The problem this site poses is one of mixed chemistry. The target, a DUF2384 domain-containing protein from Sphingomonas, offers a largely helical surface on which acidic and basic side chains crowd around a small apolar patch of alanine, glycine and valine. A binder has to satisfy charges of both signs and still cover the patch. The binder here is an antibody Fv, and its residues are numbered sequentially along each chain. Structures and outcomes alike are computed, the outcomes being judged from predicted models of the interface; nothing is measured.

Target sequence: MAPATGKPMAGKRFSRFKPAMPREEAARQGVIAGAAWSVFQDRDAVMAFLNTHRDDLGGRPLDIAIASDDGLRTVRDVLATLPV

Starting antibody, heavy and light chains: VH: EVQLQESGPSLVKPSQTLSLTCSVTGDSITSDSWSWIRKFPGNKLEYMGYINRNGGATYHPSLKSRISITRDTSKNQYYLQLNSVTTEDTATYYCARGSGDYWGQGTSVTVSS VL: DIVLTQSPATLSVTPGDSVSLSCRASQSIGKIIHWYQQKSHESPRLLIKYDSTRVSGIPSRFSGSGSGTDFTLSINSVETEDFGMYFCQQDWSLPVTFGGGTKLEIK

Modelled complex:
Amino acid sequence: MAPATGKPMAGKRFSRFKPAMPREEAARQGVIAGAAWSVFQDRDAVMAFLNTHRDDLGGRPLDIAIASDDGLRTVRDVLATLPV
Amino acid sequence: EVQLQESGPSLVKPSQTLSLTCSVTGDSITSDSWSWIRKFPGNKLEYMGYINRNGGATYHPSLKSRISITRDTSKNQYYLQLNSVTTEDTATYYCARGSGDYWGQGTSVTVSS
Amino acid sequence: DIVLTQSPATLSVTPGDSVSLSCRASQSIGKIIHWYQQKSHESPRLLIKYDSTRVSGIPSRFSGSGSGTDFTLSINSVETEDFGMYFCQQDWSLPVTFGGGTKLEIK
């Protein structure tokens, strides 16, 4: 059995024991990272947004956005409402 | 299996409101986003808008002043209202799950005097 | 609005031919492009999402590729049931938009 290579998602996450991210999830991660960047223009602000639990989403924005097409749309809509 | 079915009038007079219903079976409308798309004569598709799992709606900017997408979770239905229609609104109207993997059969709507 | 330009408008082929359908975006859309087939008197059918991910049940002769602004749907060895309209769609930026379509027809 080949070991999991722990391929990082875009951003800071990696692990030797995690499987490669599915193609759809990787694409959604790219979209949401780009959308957050266009709002915040600041790496630390982007990471804080994506990784901080929000009650209106029921989880971390990153996790919600990558989990489904609907999740991506919901998080993107939240970004559109943020003061900047 | 997820199924969507559009219902509503096939003929609407100019200046009136077009109202369509999408009935969904095999999935809960609160677990995904749900869209309205129309196809004009000449095969041009327009994504009119969607309602997300939280009930928030997002609309195409050109329609924003006259469109409303709402839902009734107890009936597992969502709705399109398009106010002040003109002959330019003549199209086949589709409801679809937001990811685009399930579509209704479409309903032809003609706007004519 | 992001404009998606599909070319050619019409593609006439014989069953067994391999074809490529183009979709060009007016600005970068990453890989957030989806491909639909619509046959006469049917609803659109999702073939490919996120540039290259084939939807469950779609034959392997369909494939997608591209990045940025230039995207391609390829059909390897066209079958008679493949004739119809093909649309690309982007969901990178609101509003969601479709291309003008390519008609695949029998020569």

In the starting model, heavy-chain Arg53 pairs with target Asp70, and heavy-chain Tyr50 packs on target Arg73 and hydrogen-bonds to target Asp77. Light-chain Lys49 forms salt bridges with target Glu24 and Asp69, while light-chain Ile32 and Trp92 reach the apolar patch around target Val31. This antibody serves as the parent sequence at the outset.

The first step makes four light-chain substitutions: lysine 31 to phenylalanine (CDR-L1), serine 52 to asparagine and threonine 53 to isoleucine (both CDR-L2), and leucine 94 to arginine (CDR-L3). Looking at the set, the predicted binding verdict is strongly favorable, and all four are carried forward. Lys31 has no steady partner, whereas Phe31 covers target Ala27, Gly30 and Val31. Asn52 keeps the hydrogen bond to target Arg23 and adds one from its backbone; Ile53 packs on target Arg23 and Glu24; Arg94 pairs with target Asp77, though it lies near target Arg76. An apolar ring plausibly suits the patch better than a charged lysine, but the four contributions are not separated.

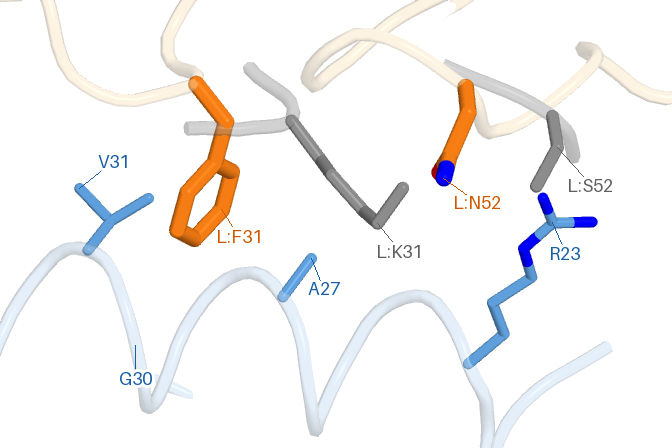
Light-chain lysine 31 to phenylalanine and serine 52 to asparagine, with target Arg23, Ala27, Gly30 and Val31 (old side chains gray, new ones orange, target residues blue). The close-ups each come from a single predicted structure, whose polar contacts are dashed; the text goes by what most predictions agree on, which may be fewer bonds.

The next step changes light-chain asparagine 52 to aspartate and arginine 94 to proline. Versus the parent sequence, this variant is predicted to be the weaker binder, and the parent stands. Asp52 exchanges its hydrogen bonds for a salt bridge with target Arg23, but Pro94 has no steady contact where Arg94 pairs with target Asp77. The lost charge pair may outweigh the new one, though the two substitutions are not tested apart.

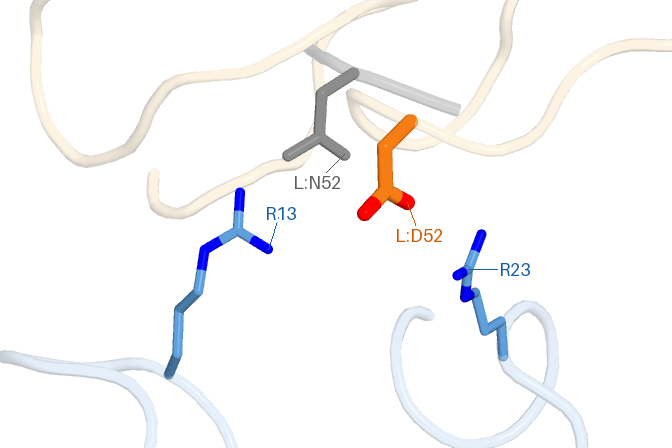
Light-chain asparagine 52 to aspartate, with target Arg13 and Arg23.

A single heavy-chain substitution follows in CDR-H2, arginine 53 to phenylalanine. The variant is predicted to show weaker binding than the parent sequence, which is retained. Arg53 packs on target Asp70 and forms a salt bridge with it; Phe53 packs on target Thr74 instead. An uncharged ring cannot replace that charge pair, which probably accounts for at least part of the loss.

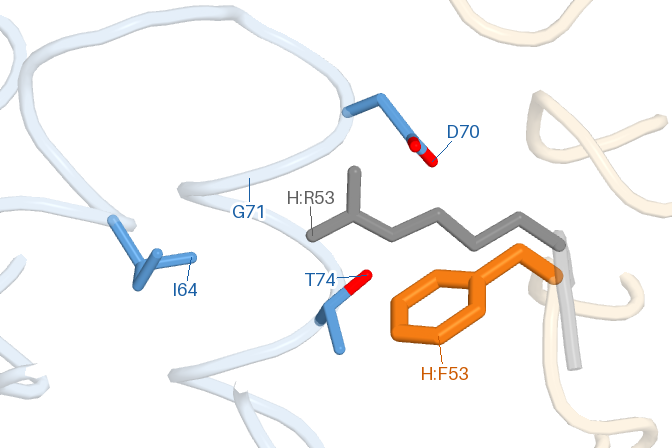
Heavy-chain arginine 53 to phenylalanine, with target Ile64, Asp70, Gly71 and Thr74.

Another step combines heavy-chain tyrosine 50 to arginine and arginine 53 to serine (CDR-H2) with light-chain tyrosine 50 to phenylalanine (CDR-L2) and arginine 94 to histidine (CDR-L3). The model says that this combination greatly weakens the interface with the target, and none of it is kept. In the parent, heavy-chain Tyr50 engages target Arg73 and Asp77, while light-chain Tyr50 packs across target Ala27, Arg28, Val31 and Leu72 and hydrogen-bonds to target Asp69. The variant's own contacts cannot be read reliably. Serine 53 cannot restore the charge pair with target Asp70, one likely cost among several.

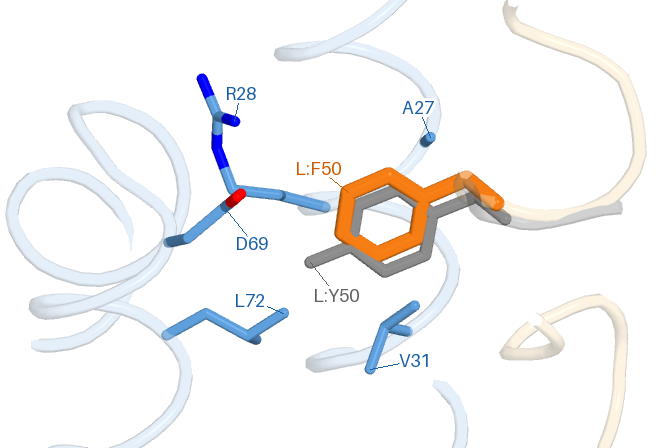
Light-chain tyrosine 50 to phenylalanine, with target Ala27, Arg28, Val31, Asp69 and Leu72.

Here heavy-chain serine 35 becomes tryptophan (CDR-H1), and in the light chain phenylalanine 31 becomes leucine (CDR-L1), lysine 49 histidine (framework) and aspartate 91 glutamine (CDR-L3). Together these substitutions appear to impair predicted binding severely, so the parent sequence is unchanged. Ser35 makes only slight contact with target Arg73, but Lys49 pairs with target Glu24 and Asp69, and Asp91 with target Arg76. No trustworthy arrangement emerges for the variant. Glutamine's lack of charge would remove the pairing at position 91, a possible contributor that is not isolated.

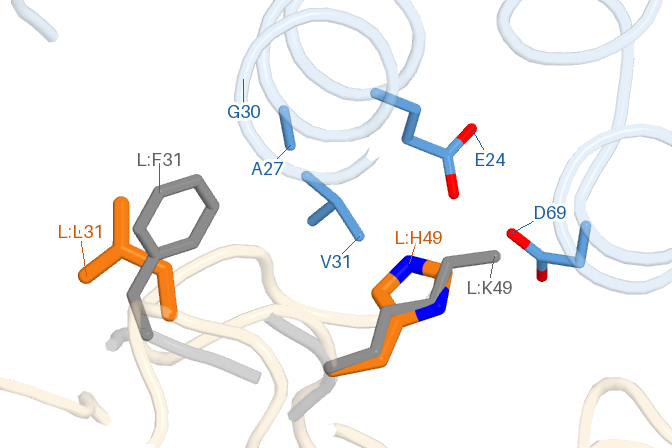
Light-chain phenylalanine 31 to leucine and lysine 49 to histidine, laid onto the parent pose, with target Glu24, Ala27, Gly30, Val31 and Asp69.

The following step takes heavy-chain aspartate 32 to glutamate and serine 33 to asparagine (CDR-H1), heavy-chain tyrosine 50 to serine (CDR-H2), and light-chain phenylalanine 31 to aspartate (CDR-L1). In this binder, the combination is predicted to reduce binding sharply, and it is set aside. Glu32 stays beside target Asp70, as Asp32 does, with the same like-charge conflict. Asn33 packs on target Arg73 but loses the hydrogen bonds Ser33 makes to target Asp70 and Arg73. Ser50 and Asp31 hold no steady contacts. A small serine and a charged aspartate are probably poor substitutes for the two aromatic rings.

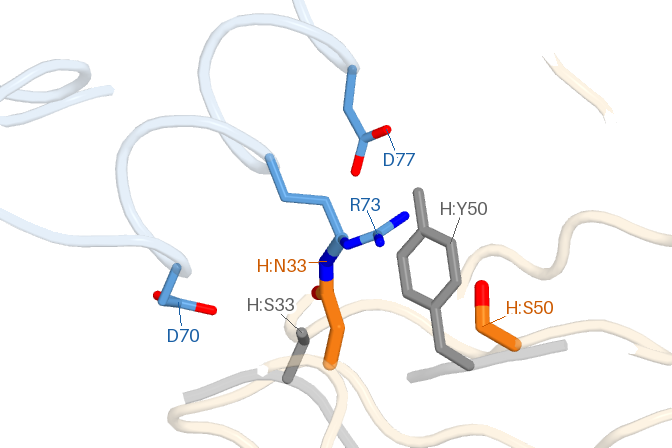
Heavy-chain serine 33 to asparagine and tyrosine 50 to serine, with target Asp70, Arg73 and Asp77.

Next come heavy-chain aspartate 32 to arginine (CDR-H1) and asparagine 54 to arginine (CDR-H2), with light-chain phenylalanine 31 to leucine (CDR-L1) and isoleucine 53 to threonine (CDR-L2). Looking at these four, the predicted binding verdict is unfavorable, and the parent sequence remains. Arg32 gains a salt bridge with target Asp70 and Arg54 one with target Asp56, yet heavy-chain Arg53 loses its own pairing with Asp70. Leu31 leaves the apolar patch for target Arg23, and Thr53 touches target Arg23 and Glu24 only lightly. The added charge pairs perhaps fail to repay the lost apolar cover.

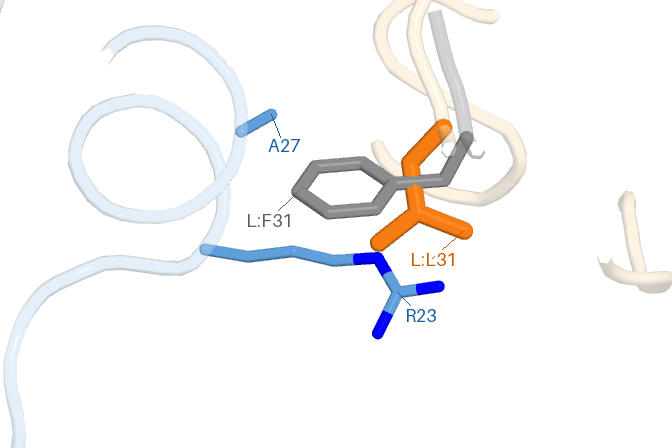
Light-chain phenylalanine 31 to leucine, with the parent binder laid onto the new pose and target Arg23 and Ala27 drawn.

Two light-chain substitutions make up the next step: glycine 30 to tyrosine in CDR-L1 and serine 93 to asparagine in CDR-L3. Versus the parent sequence, the variant is predicted to be the stronger binder, and both changes are carried forward. Gly30 has no steady partner; Tyr30 makes light contact with target Gly6, Gly30, Val31 and Gly34. Ser93 grazes target Arg76, while Asn93 settles on nothing. These slight contacts do not fully explain the gain, nor show which substitution matters.

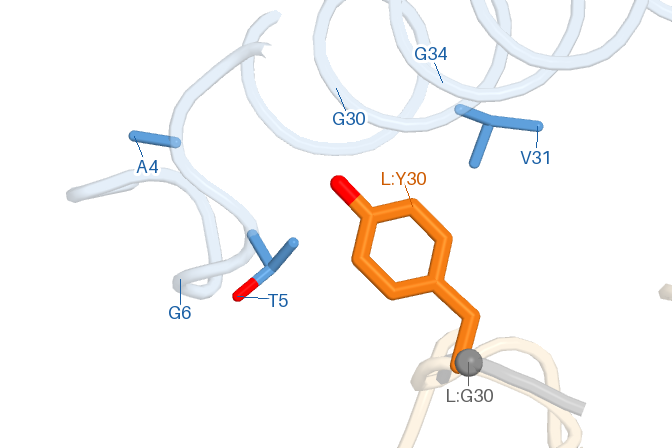
Light-chain glycine 30 to tyrosine, with target Ala4, Thr5, Gly6, Gly30, Val31 and Gly34.

Light-chain tyrosine 50, in CDR-L2, is then changed alone, to lysine. The variant is expected to bind far more weakly than the parent sequence, which is kept. Tyr50 packs on target Ala27, Arg28, Val31 and Leu72, hydrogen-bonds to target Asp69, and contacts target Lys7 through its backbone. The placement of Lys50 is too uncertain to interpret, but its positive charge is probably unwelcome near target Arg28.

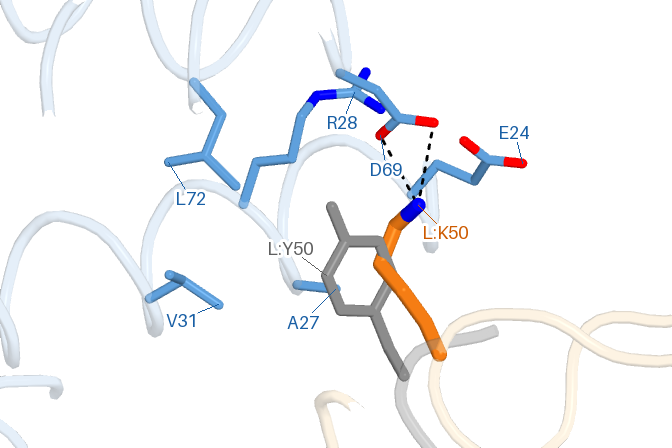
Light-chain tyrosine 50 to lysine, with target Glu24, Ala27, Arg28, Val31, Asp69 and Leu72.

In this step heavy-chain tyrosine 50 becomes lysine (CDR-H2), while light-chain tyrosine 30 becomes valine, phenylalanine 31 isoleucine (both CDR-L1) and aspartate 51 tyrosine (CDR-L2). The model says that the set greatly weakens the interface with the target, and it is not adopted. In the parent, Phe31 covers target Ala27, Gly30 and Val31 and also reaches target Lys7 and Pro8, while Asp51 pairs with Lys7. The variant has no dependable pose. Tyrosine 51 cannot supply the lost negative charge, which may be part of the cost.

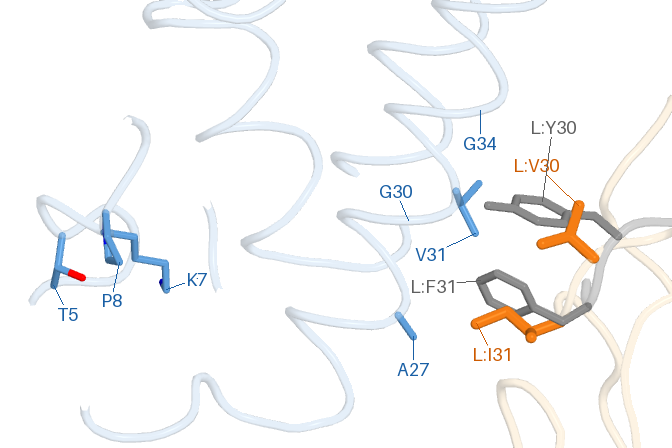
Light-chain phenylalanine 31 to isoleucine and tyrosine 30 to valine, with target Thr5, Lys7, Pro8, Ala27, Gly30, Val31 and Gly34.

The next combination is heavy-chain asparagine 52 to aspartate and asparagine 54 to glycine (CDR-H2), with light-chain phenylalanine 31 to leucine (CDR-L1) and isoleucine 53 to arginine (CDR-L2). It appears to impair predicted binding badly, and the parent sequence stands. Asp52 and Gly54 lose the light touches their predecessors make on target Asp77, and on target Asp56 and Thr74. Leu31 retains only target Val31 from the broader footprint of Phe31. Arg53 still packs on target Arg23 and Glu24, but its charge probably sits uneasily beside Arg23.

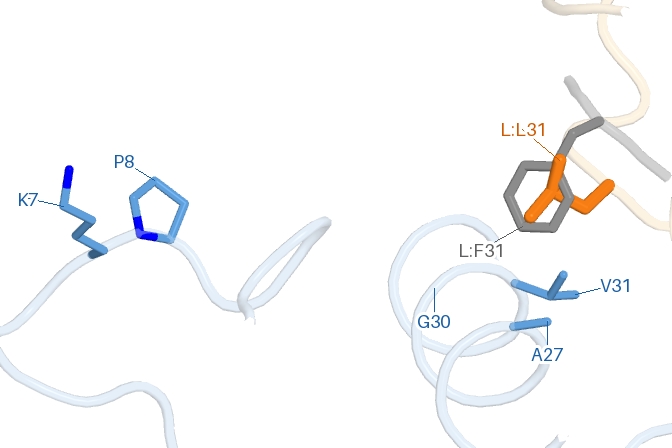
Light-chain phenylalanine 31 to leucine, with target Lys7, Pro8, Ala27, Gly30 and Val31.

Heavy-chain asparagine 54 to aspartate (CDR-H2) is now paired with light-chain aspartate 91 to tyrosine (CDR-L3). In this binder, the pair is predicted to reduce binding greatly, and neither substitution is retained. Asn54 only skims target Asp56 and Thr74, whereas Asp91 hydrogen-bonds to target Arg76 through its backbone. The new side chains cannot be placed with confidence. A negative charge at position 54, close to Asp56, is one plausible source of strain.

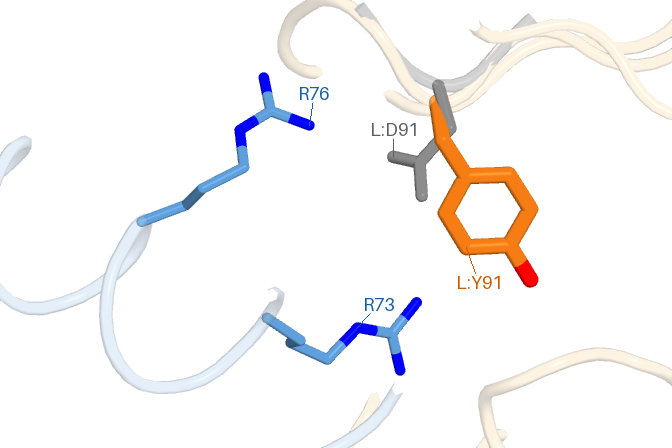
Light-chain aspartate 91 to tyrosine, laid onto the parent pose, with target Arg73 and Arg76.

A lone substitution in CDR-L1 comes next, light-chain isoleucine 32 to valine. Looking at it, the predicted binding verdict is favorable, and Val32 joins the parent sequence. Ile32 packs on target Val31; Val32, smaller but equally apolar, makes only light contact there. The contacts therefore do not explain the improvement.

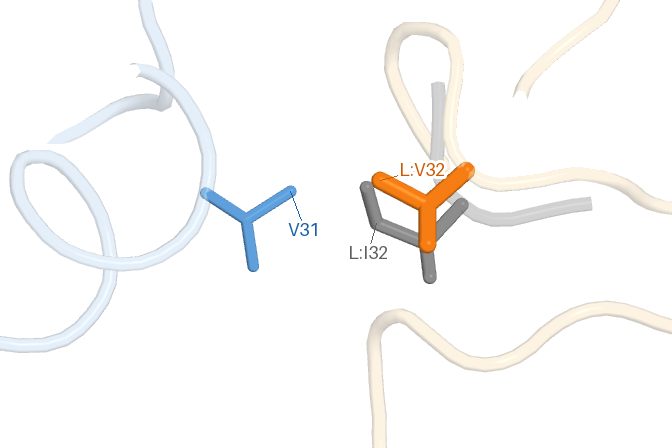
Light-chain isoleucine 32 to valine, with target Val31.

The step after this takes heavy-chain tyrosine 50 to leucine (CDR-H2) and light-chain tyrosine 30 to phenylalanine, phenylalanine 31 to glutamate (both CDR-L1) and lysine 49 to tyrosine (framework). Versus the parent sequence, this variant is predicted to be much the weaker binder, and it is dropped. Phe30 does pack on target Gly34 and Ala35. However, Leu50 only brushes target Arg73, Glu31 only brushes target Val31, and Tyr49 loses the salt bridges of Lys49 with target Glu24 and Asp69. The missing positive charge at position 49 is a likely contributor, not an isolated one.

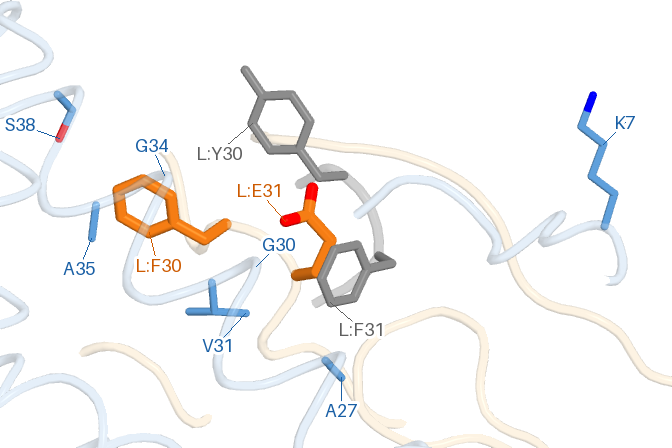
Light-chain phenylalanine 31 to glutamate and tyrosine 30 to phenylalanine, with target Lys7, Ala27, Gly30, Val31, Gly34, Ala35 and Ser38.

Heavy-chain tyrosine 50 in CDR-H2 is next changed by itself, to isoleucine. The variant is predicted to show weaker binding than the parent sequence, which is unchanged. Ile50 still packs on target Arg73 but loses both the packing on target Asp77 and the hydrogen bond to it. An aliphatic side chain cannot make that bond, which probably explains some of the loss.

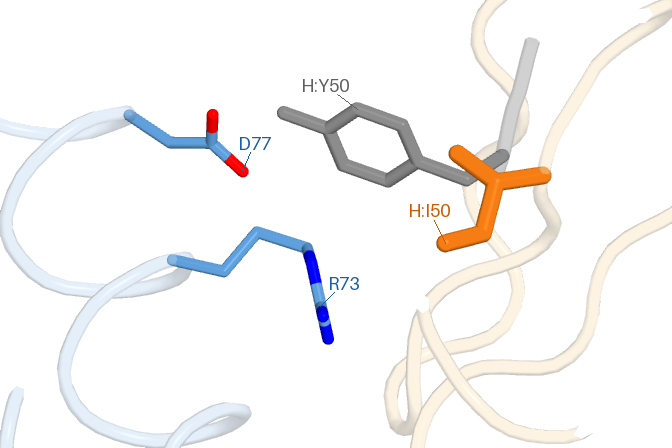
Heavy-chain tyrosine 50 to isoleucine, with target Arg73 and Asp77.

This step joins heavy-chain serine 99 to asparagine (CDR-H3) and light-chain tyrosine 50 to leucine (CDR-L2). The model says that the pair greatly weakens the interface with the target, and the parent sequence is kept. Ser99 packs on target Asp69, to which light-chain Tyr50 also hydrogen-bonds while covering target Ala27, Arg28 and Val31. The variant's interface is not resolved convincingly. Leucine cannot make the tyrosine's hydrogen bond, a probable but unseparated part of the penalty.

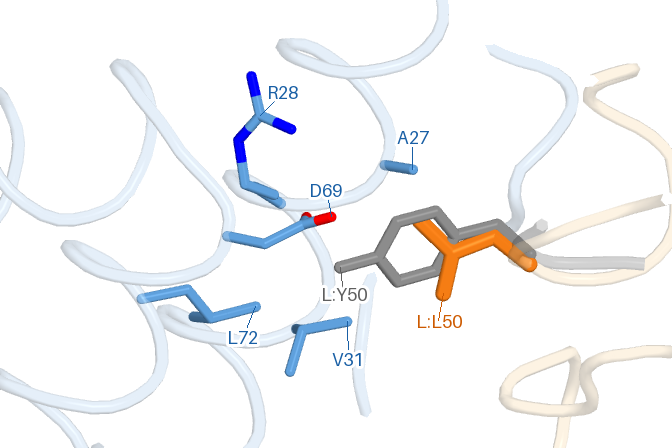
Light-chain tyrosine 50 to leucine, laid onto the parent pose, with target Ala27, Arg28, Val31, Asp69 and Leu72.

Four substitutions come together here: heavy-chain serine 31 to isoleucine and aspartate 32 to serine (CDR-H1), heavy-chain tyrosine 50 to leucine (CDR-H2), and light-chain aspartate 91 to serine (CDR-L3). Together they appear to impair predicted binding severely, and none is carried forward. Ser31 barely meets target Asp70, and Asp32 packs there despite its like charge. Tyr50 and Asp91 hold target Asp77 and Arg76 respectively. With no reliable new pose, the cause stays open, though leucine 50 again lacks the means to hydrogen-bond to Asp77.

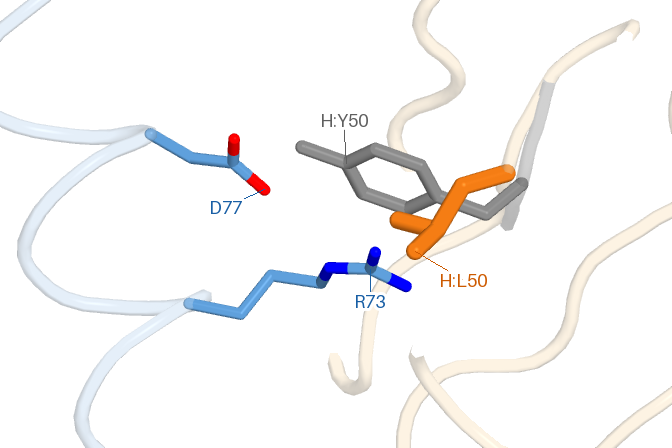
Heavy-chain tyrosine 50 to leucine, laid onto the parent pose, with target Arg73 and Asp77.

The overall best is thus the parent sequence that carries Val32. It keeps the starting heavy chain and differs in the light chain by Tyr30, Phe31, Val32, Asn52, Ile53, Asn93 and Arg94. It is predicted to bind far more strongly than the starting antibody.

Best design, heavy and light chains: VH: EVQLQESGPSLVKPSQTLSLTCSVTGDSITSDSWSWIRKFPGNKLEYMGYINRNGGATYHPSLKSRISITRDTSKNQYYLQLNSVTTEDTATYYCARGSGDYWGQGTSVTVSS VL: DIVLTQSPATLSVTPGDSVSLSCRASQSIYFVIHWYQQKSHESPRLLIKYDNIRVSGIPSRFSGSGSGTDFTLSINSVETEDFGMYFCQQDWNRPVTFGGGTKLEIK

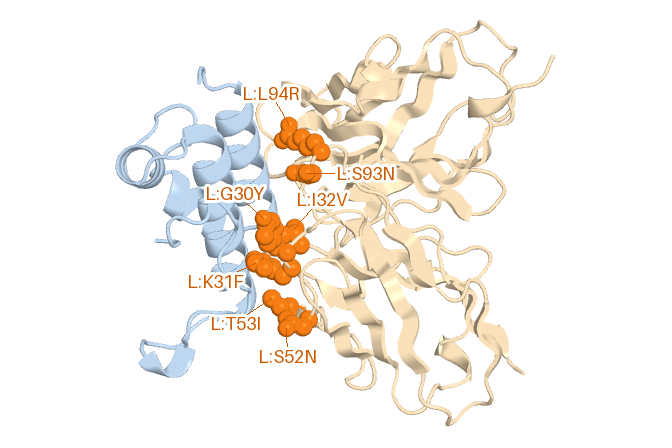
The whole complex, with the target in pale blue, the binder in pale orange, and the side chains that differ from the starting antibody as orange spheres.

What this target wants, as far as the predictions favor anything, is charge complementarity around an aromatic and apolar core. Two tyrosines have the clearest support. Heavy-chain position 50 favors an aromatic side chain that can also hydrogen-bond, set against target Arg73 and Asp77; isoleucine alone is predicted to weaken binding, and every combination that replaces this tyrosine is also predicted to fare worse. Light-chain position 50 likewise favors tyrosine, against target Ala27, Arg28, Val31 and Asp69, and lysine alone is heavily penalized in the predictions. Heavy-chain position 53 favors arginine for target Asp70, since phenylalanine alone is predicted to lose ground.

Other preferences rest on combined substitutions and are less certain. Light-chain position 31 seems to want phenylalanine over target Ala27, Gly30 and Val31; leucine, isoleucine and acidic residues appear only in combinations predicted to be worse. Lysine at light-chain position 49 suits target Glu24 and Asp69, asparagine at 52 and isoleucine at 53 suit the surroundings of target Arg23, and arginine at 94 can pair with target Asp77. Aspartate at 91 is probably best left in place near target Arg76. Valine at light-chain position 32 is favored on its own, for reasons the contacts do not reveal. The predictions advise against giving up the tyrosines at either position 50, removing the positive charge that faces target Asp70, or placing acidic side chains against the apolar patch, although this last caution comes only from combinations.